Designing a minibinder against a sigma-70 region 4 domain protein

The surface covered by the binder is a stretch of helices and a short connecting loop, where hydrophobic side chains lie beside acidic ones. It belongs to an RNA polymerase sigma-70 region 4 domain-containing protein from a Clostridiales bacterium. Every structure and binding effect described here is predicted by computation, not measured.

Target sequence: MIAPDVLLKPRQIRREIERKQMRIETLRRFAEHLTSPLREVRVKSTPDPTRMQALLAEAADEEKQLPLLEAELEQALAAAAIMVSTLPDIRLIELMELRYLEGRSWEETASIIGYSPSQTFKLHRAAMSLLPLPESEKEARR

Starting binder: MIERIIAAFRELAERYNPDLAEAIRAFIEAFEETDGDVEGALERIKSRFPPEIIRWLRRQYERIAR

In silico complex, binder last:
Amino acid sequence: MIAPDVLLKPRQIRREIERKQMRIETLRRFAEHLTSPLREVRVKSTPDPTRMQALLAEAADEEKQLPLLEAELEQALAAAAIMVSTLPDIRLIELMELRYLEGRSWEETASIIGYSPSQTFKLHRAAMSLLPLPESEKEARR
Amino acid sequence: MIERIIAAFRELAERYNPDLAEAIRAFIEAFEETDGDVEGALERIKSRFPPEIIRWLRRQYERIAR
């Protein structure tokens, strides 16, 4: 059974934030290496402050986007939390919050709730059967 | 810090089904009575609610507190 897009959105946004943070770090590391006086790279026979400034500007532009993504994550988490809170059973609520809001692995989720992997997947299927279907799944089901 | 945590739990109680909301409100009362001692608060209410609700409340506290 496929989880609704509302539940998948937080993980998607977290991955995008992580990728952007890694890109920012990479850009800044490269800019710092371009200014190191202790090491000369054959590709660069003299320091290149224009290249360094371009890399730092790109990193700054990427960093400006992080607050926007973090706001999107907050909204996605709020929407997912509302959907999960409609479930009637605490065991379903706890499983779905651990999995989709906190982003824990199936192994971590099963360990925390004290169930076998098989029972955890059964609880997951029960929770999914009680949630609204995405629009595309409604059409496919017909 | 105690007030922020209590406010967050009051907001949670508005979201969930009535049985869970009752447990959240019981936790808030106990948390106030114990001056923010989460384990003391949970101990006061643990005979009233299933263990999975107590575990869930503890995890909400951990998320909200940090």
């Amino acid at each position: 059974m496929i989880a609704p897009d509302v539940l998948l959105k937080p993980r998607q946004i977290r991955r995008e934030i992580e990728r952007k943070q890694m890109r920012i770090e990479t850009l800044r590391r490269f800019a710092e290496h371009l200014t190191s006086p202790l090491r000369e790279v054959r590709v660069k026979s003299t320091p290149d402050p224009t290249r360094m400034q371009a890399l730092l500007a790109e990193a700054a532009d990427e960093e400006k986007q992080l607050p926007l993504l973090e706001a999107e994550l907050e909204q996605a988490l709020a929407a997912a939390a509302i959907m999960v809170s409609t479930l009637p059973d605490i065991r379903l609520i706890e499983l779905m919050e651990l999995r989709y809001l906190e982003g824990r692995s199936w192994e971590e989720t099963a360990s925390i709730i004290g169930y076998s992997p098989s029972q955890t997947f059964k609880l997951h299927r029960a929770a999914m059967s009680l949630l609204p279907l995405p629009e595309s799944e409604k059409e496919a089901r017909r | 810090m105690i007030e922020r945590i209590i406010a967050a739990f009051r907001e949670l109680a508005e979201r969930y089904n009535p049985d869970l909301a009752e447990a959240i409100r019981a936790f808030i009362e106990a948390f106030e009575e114990t001056d923010g001692d989460v384990e003391g608060a949970l101990e006061r209410i643990k005979s009233r609610f299933p263990p999975e609700i107590i575990r869930w409340l503890r995890r909400q506290y951990e998320r909200i507190a940090r």

The binder has 66 residues, and every residue cited with a higher number is the target's. Initially, the binder's loop residue Y16 lies against S85 and I93, L20 in its second helix touches I90, and its fourth helix runs across I90, E94, E97 and L98.

1. The first variant changes Y to K at position 16 and L to V at position 20. Y16 packs against S85 and I93 and hydrogen-bonds to E97, while L20 touches I90. The pair is predicted to be very harmful, and the starting design stays. No reliable complex emerges, perhaps because both mutations withdraw hydrophobic surface.

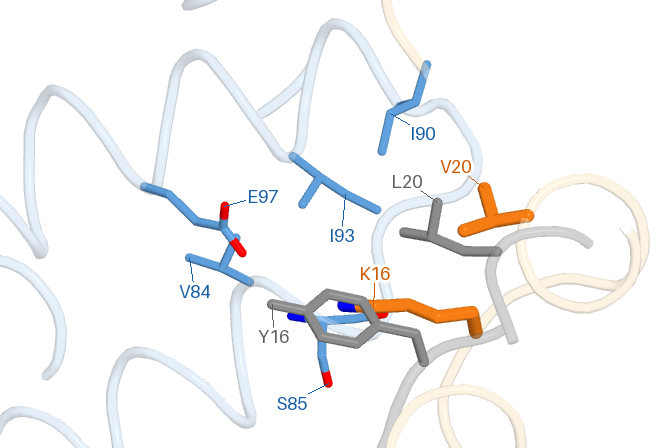
Y to K at 16 and L to V at 20 near S85, I90, I93 and E97, with old side chains gray, new ones orange and target residues blue. These views use one predicted model apiece and draw its polar contacts as dashes; the discussion ignores those that don't recur across predictions.

2. Q to H at position 60 replaces a fourth-helix residue that hydrogen-bonds to E97. This is predicted to boost binding and is carried forward. Histidine keeps the bond, and R59 gains a salt bridge to E97. The ring may help organize both side chains around that carboxylate.

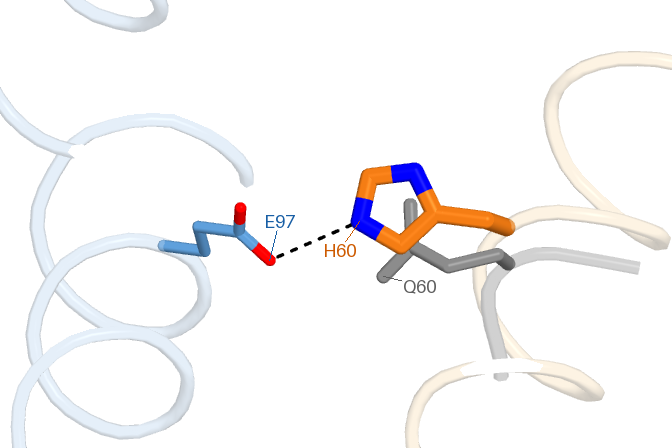
Q to H at 60, with target E97.

3. W to V at position 56 accompanies H to F at position 60. Both old residues hydrogen-bond to E97, and W56 also covers I90 and E94. Predicted binding is greatly diminished, so variant 2 stands. The binder's placement becomes uncertain, plausibly because valine covers less surface and neither replacement can donate a side-chain hydrogen bond.

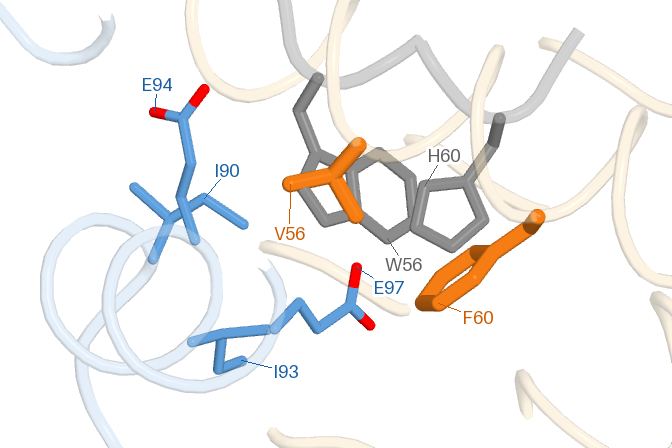
W to V at 56 and H to F at 60, with I90, I93, E94 and E97.

4. Next come R to L at position 59 and H to M at position 60. R59 forms salt bridges with E97 and E102 and touches L98, while H60 bonds to E97. The combination is predicted to be severely harmful and is dropped. No dependable binding mode remains, probably because the acidic patch now faces nonpolar side chains.

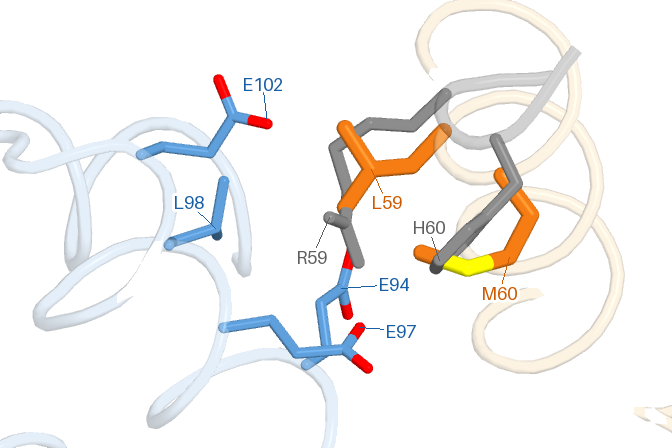
R to L at 59 and H to M at 60, with E94, E97, L98 and E102.

5. In the binder's loop, R to M at position 15 joins N to M at position 17. R15 rests on S85, and N17 hydrogen-bonds to the backbone of P88. The mutations are predicted to be helpful, and both are kept. M15 contacts A81, I82 and S85, with a backbone hydrogen bond to S85, while M17 lies on P88, D89 and I93. Flexible, nonpolar side chains appear to suit this surface.

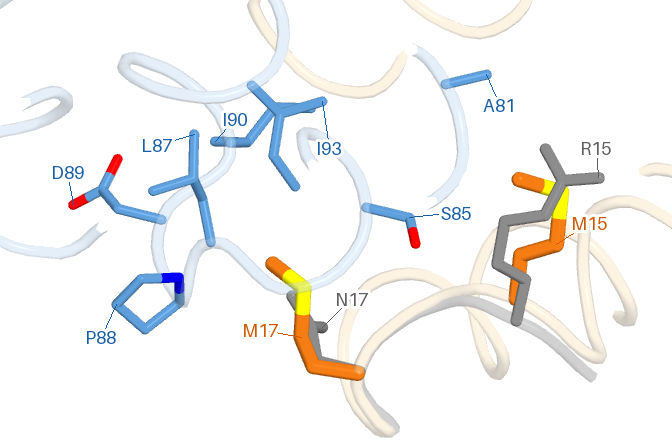
R to M at 15 and N to M at 17, with A81, S85, P88, D89 and I93.

6. This variant changes E to R at position 14, which has no lasting target contact, and Y to P at position 16, which touches S85, I93 and E97. A boost in binding is predicted, making this the best design so far. R14 remains out of contact and P16 only grazes S85 and T86. However, M15 shifts from A81 to I93, M17 shifts from I93 to I90, and W56 packs against E97. Proline may reshape the loop favorably, though the contribution of R14 cannot be separated.

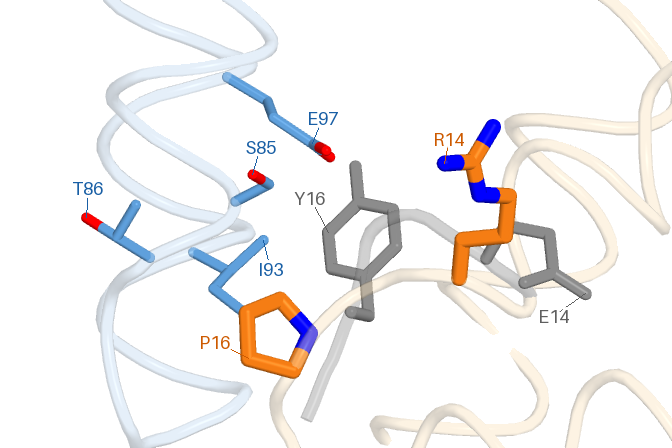
E to R at 14 and Y to P at 16, with S85, T86, I93 and E97.

7. M to R at position 15 and M to N at position 17 restore two original residues. M15 packs on S85 and I93, and M17 on P88, D89 and I90. The reversal is predicted to diminish binding sharply, and variant 6 holds. R15 keeps S85 and forms a salt bridge with E97, while N17 bonds to the backbone at S85 and L87 and touches I93. These polar contacts apparently cannot replace the methionine packing.

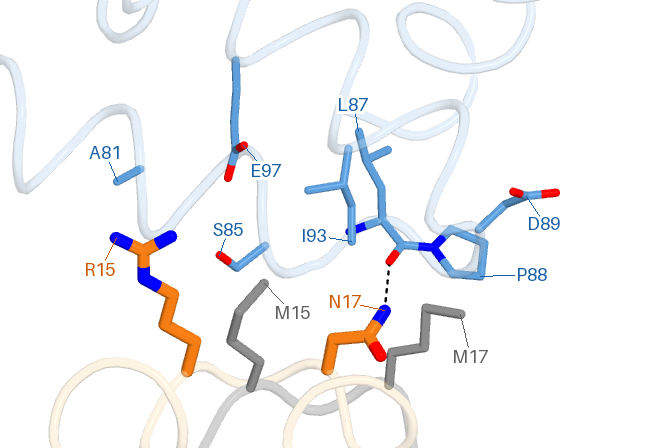
M to R at 15 and M to N at 17, with S85, L87, P88, I93 and E97.

8. M to N at position 17 is now made alone, at the residue covering P88, D89 and I90. It is predicted to be very harmful and is discarded. N17 hydrogen-bonds to the L87 backbone and P16 gains T86, but M15 loses I93. Nonpolar packing at 17 may also help seat the rest of the loop.

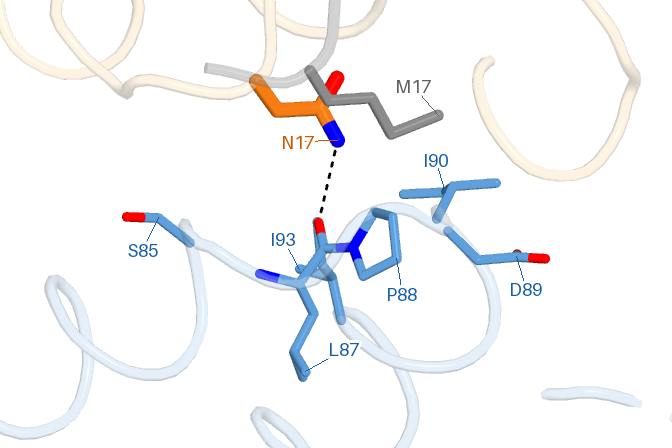
M to N at 17, with L87, P88, D89, I90 and I93.

9. M to N at position 17 is paired with I to T at position 53, and both old residues touch I90. Predicted binding is again much diminished, leaving variant 6 in place. N17 bonds to the backbone of L87 and P88 and touches I93, M15 loses I93, and T53 scarcely reaches I90. Since asparagine alone is already costly, threonine's share is unclear.

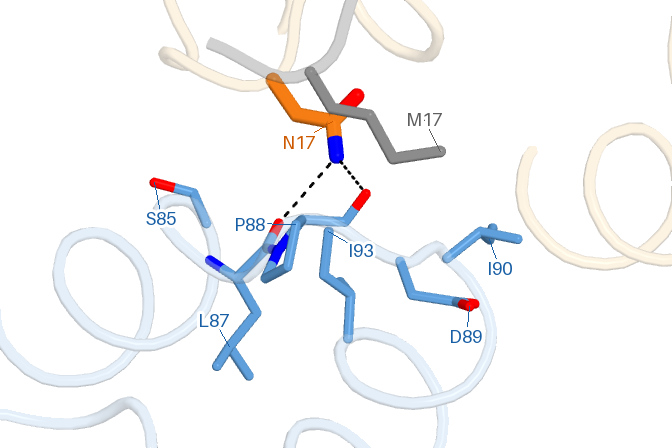
M to N at 17, with L87, P88, I90 and I93.

10. M to R at position 15, which packs on S85 and I93, comes with I to L at position 54, which makes no stable target contact. The variant is predicted to be strongly harmful and is set aside. R15 merely brushes S85 and L54 stays out of the interface, so lost packing at 15 is the likelier cause.

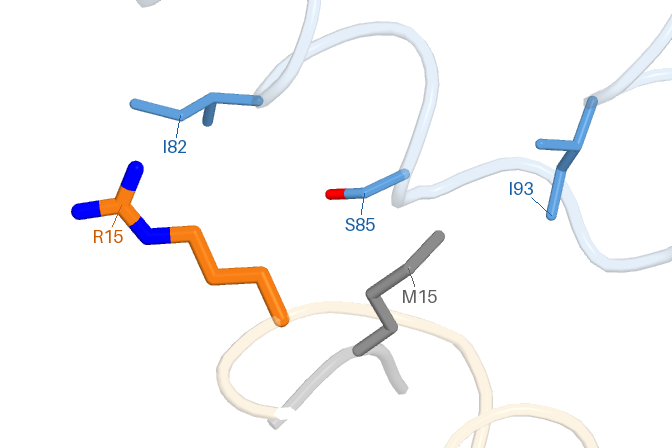
M to R at 15, with I82, S85 and I93.

11. M to R at position 15 alone tests the residue lying on S85 and I93. The mutation is predicted to diminish binding greatly and is not kept. Arginine retains S85 and forms a salt bridge with E97, but gives up I93. An exposed ion pair seems a poor exchange for that hydrophobic contact.

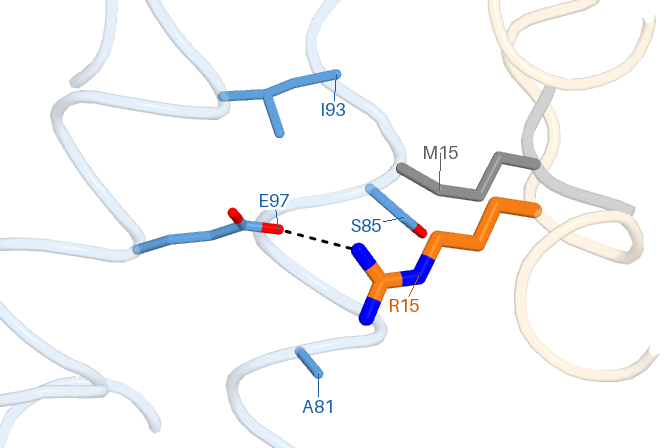
M to R at 15, with A81, S85, I93 and E97.

12. M to L at position 15 puts another nonpolar residue at the contact with S85 and I93. This is predicted to be very harmful, so methionine stays. L15 packs on A81, I82 and S85 but misses I93. M17 also loses P88 and D89, and I53 loses I90. Hydrophobicity alone seems insufficient, and methionine's longer, unbranched shape probably matters.

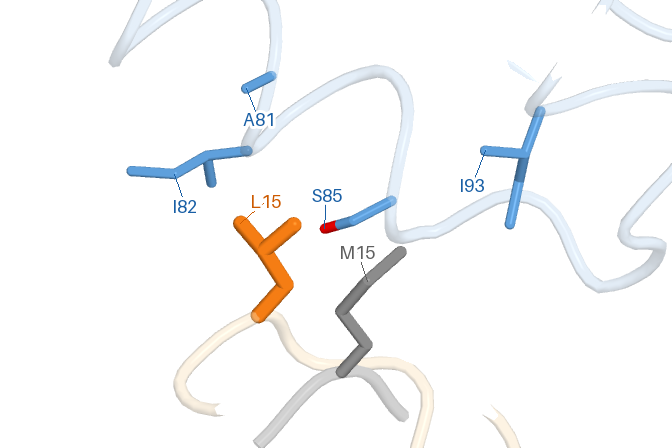
M to L at 15, with A81, I82, S85 and I93.

13. Three mutations arrive together: M to P at position 17, W to F at position 56 and E to R at position 62. M17 covers P88, D89 and I90, W56 packs on I90 and E97 and hydrogen-bonds to the latter, and E62 has no steady contact. The set is predicted to be helpful and becomes the best design so far. P17 adds I93 to methionine's contacts, F56 lies on I90 and I93, and R62 stays clear of the target. P16 gains T86 and L87 and E52 gains R91, while L20 loosens from I90 and R59 loses L98 and its salt bridge with E102. A stiffer loop and closer hydrophobic fit may explain the gain, but no single mutation can be credited.

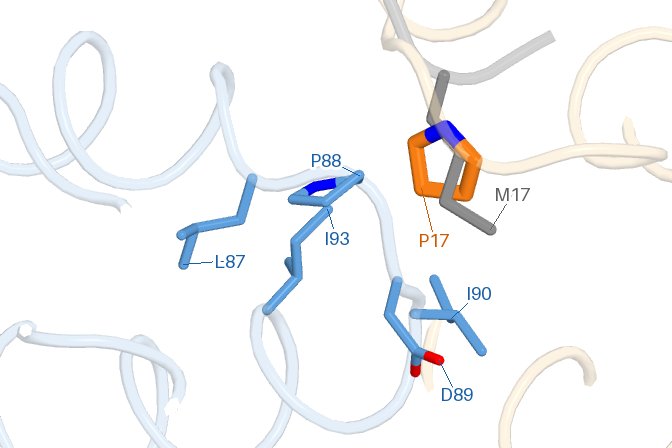
M to P at 17, with L87, P88, D89, I90 and I93.

14. M to K at position 15 again replaces the residue on S85 and I93. Binding is predicted to diminish steeply, and variant 13 remains. K15 hardly meets S85, P16 loses T86 and L87, and P17 loses D89, although L20 regains I90. Lysine resembles methionine in shape, so its charge probably unsettles the loop.

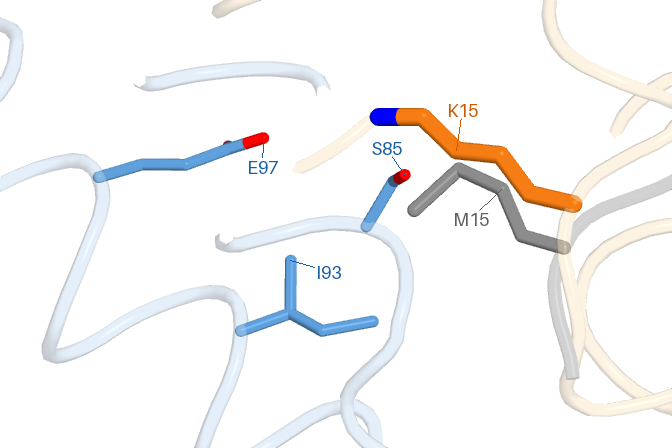
M to K at 15, with S85, I93 and E97.

15. L to Q at position 20 is combined with I to R at position 53. L20 skims I90, whereas I53 packs against it. The pair is predicted to be highly harmful and is dropped. The complex cannot be modelled with confidence, suggesting that I90 needs nonpolar neighbors.

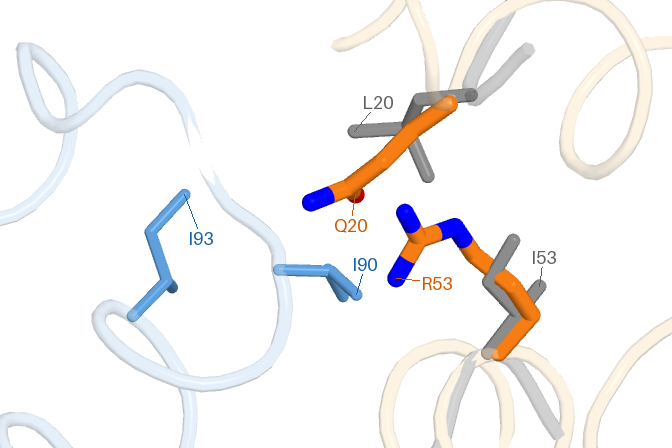
L to Q at 20 and I to R at 53, overlaid on the earlier design's pose, with I90 and I93.

16. Original residues return with M to R at position 15, P to Y at position 16 and F to W at position 56. M15 touches S85 and I93, P16 touches T86 and L87, and F56 covers I90 and I93. Together they are predicted to diminish binding heavily, and none is kept. Y16 and W56 recover their starting contacts, including hydrogen bonds to E97, but R15 lies on I82 and S85, and P17 loses D89 and I90. Arginine at 15 could account for much of the loss, given variant 11.

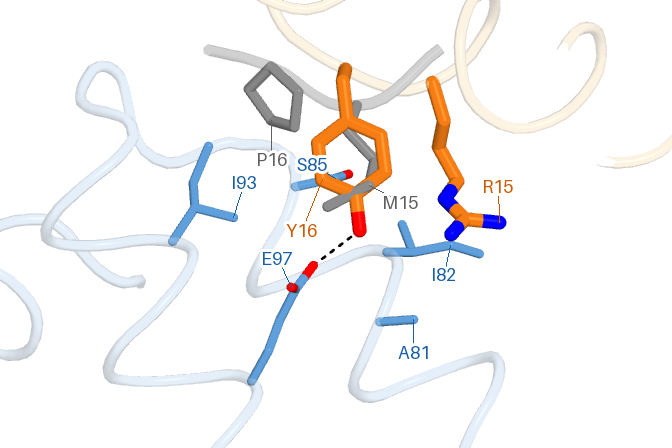
M to R at 15 and P to Y at 16, with the old binder overlaid on the new pose, beside I82, S85, I93 and E97.

17. R to H at position 55 accompanies R to H at position 63. R55 packs against E94 and forms a salt bridge with it, while R63 only grazes L101 and E102. The change is predicted to be very harmful and is discarded. No trustworthy placement is found, possibly because the shorter, mostly neutral histidines complement the acidic surface poorly.

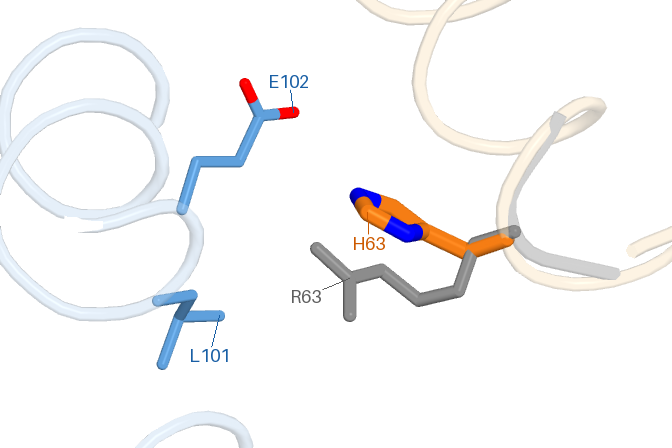
R to H at 63, overlaid on the earlier design's pose, with L101 and E102.

Variant 13 is the best design overall, carrying forward the mutations of variants 2, 5 and 6 with proline superseding methionine at 17. It is predicted to bind far better than the starting design, with a confidently modelled interface.

Final binder: MIERIIAAFRELARMPPPDLAEAIRAFIEAFEETDGDVEGALERIKSRFPPEIIRFLRRHYRRIAR

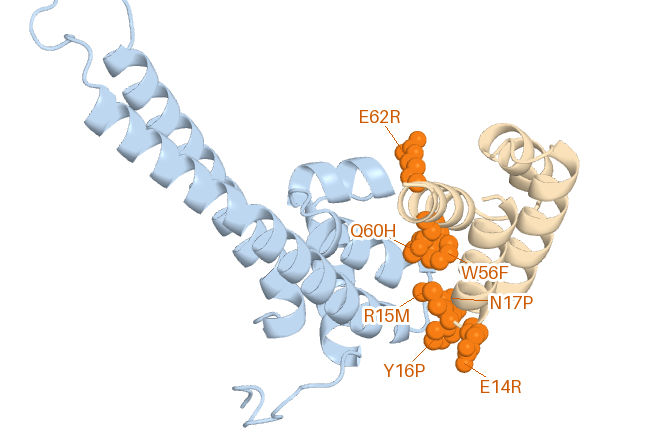
The final complex, with the target pale blue, the binder pale orange and side chains that differ from the start as orange spheres.

The predictions favor nonpolar cover for the target's S85 to I93 stretch. In the binder's loop, this means methionine at 15 reaching I93, proline at 16, and proline or methionine at 17. On the fourth helix, I53 and an aromatic residue at 56 cover I90. The target's E94 and E97 favor positive or hydrogen-bonding partners, supplied by R55, R59 and H60.

The predictions argue against arginine, lysine or leucine at 15 and asparagine at 17, even where these make new contacts. Less certainly, since the evidence comes from combined mutations, they disfavor polar residues beside I90, a small side chain at 56, and removing the arginines and hydrogen-bond donors that face the glutamates.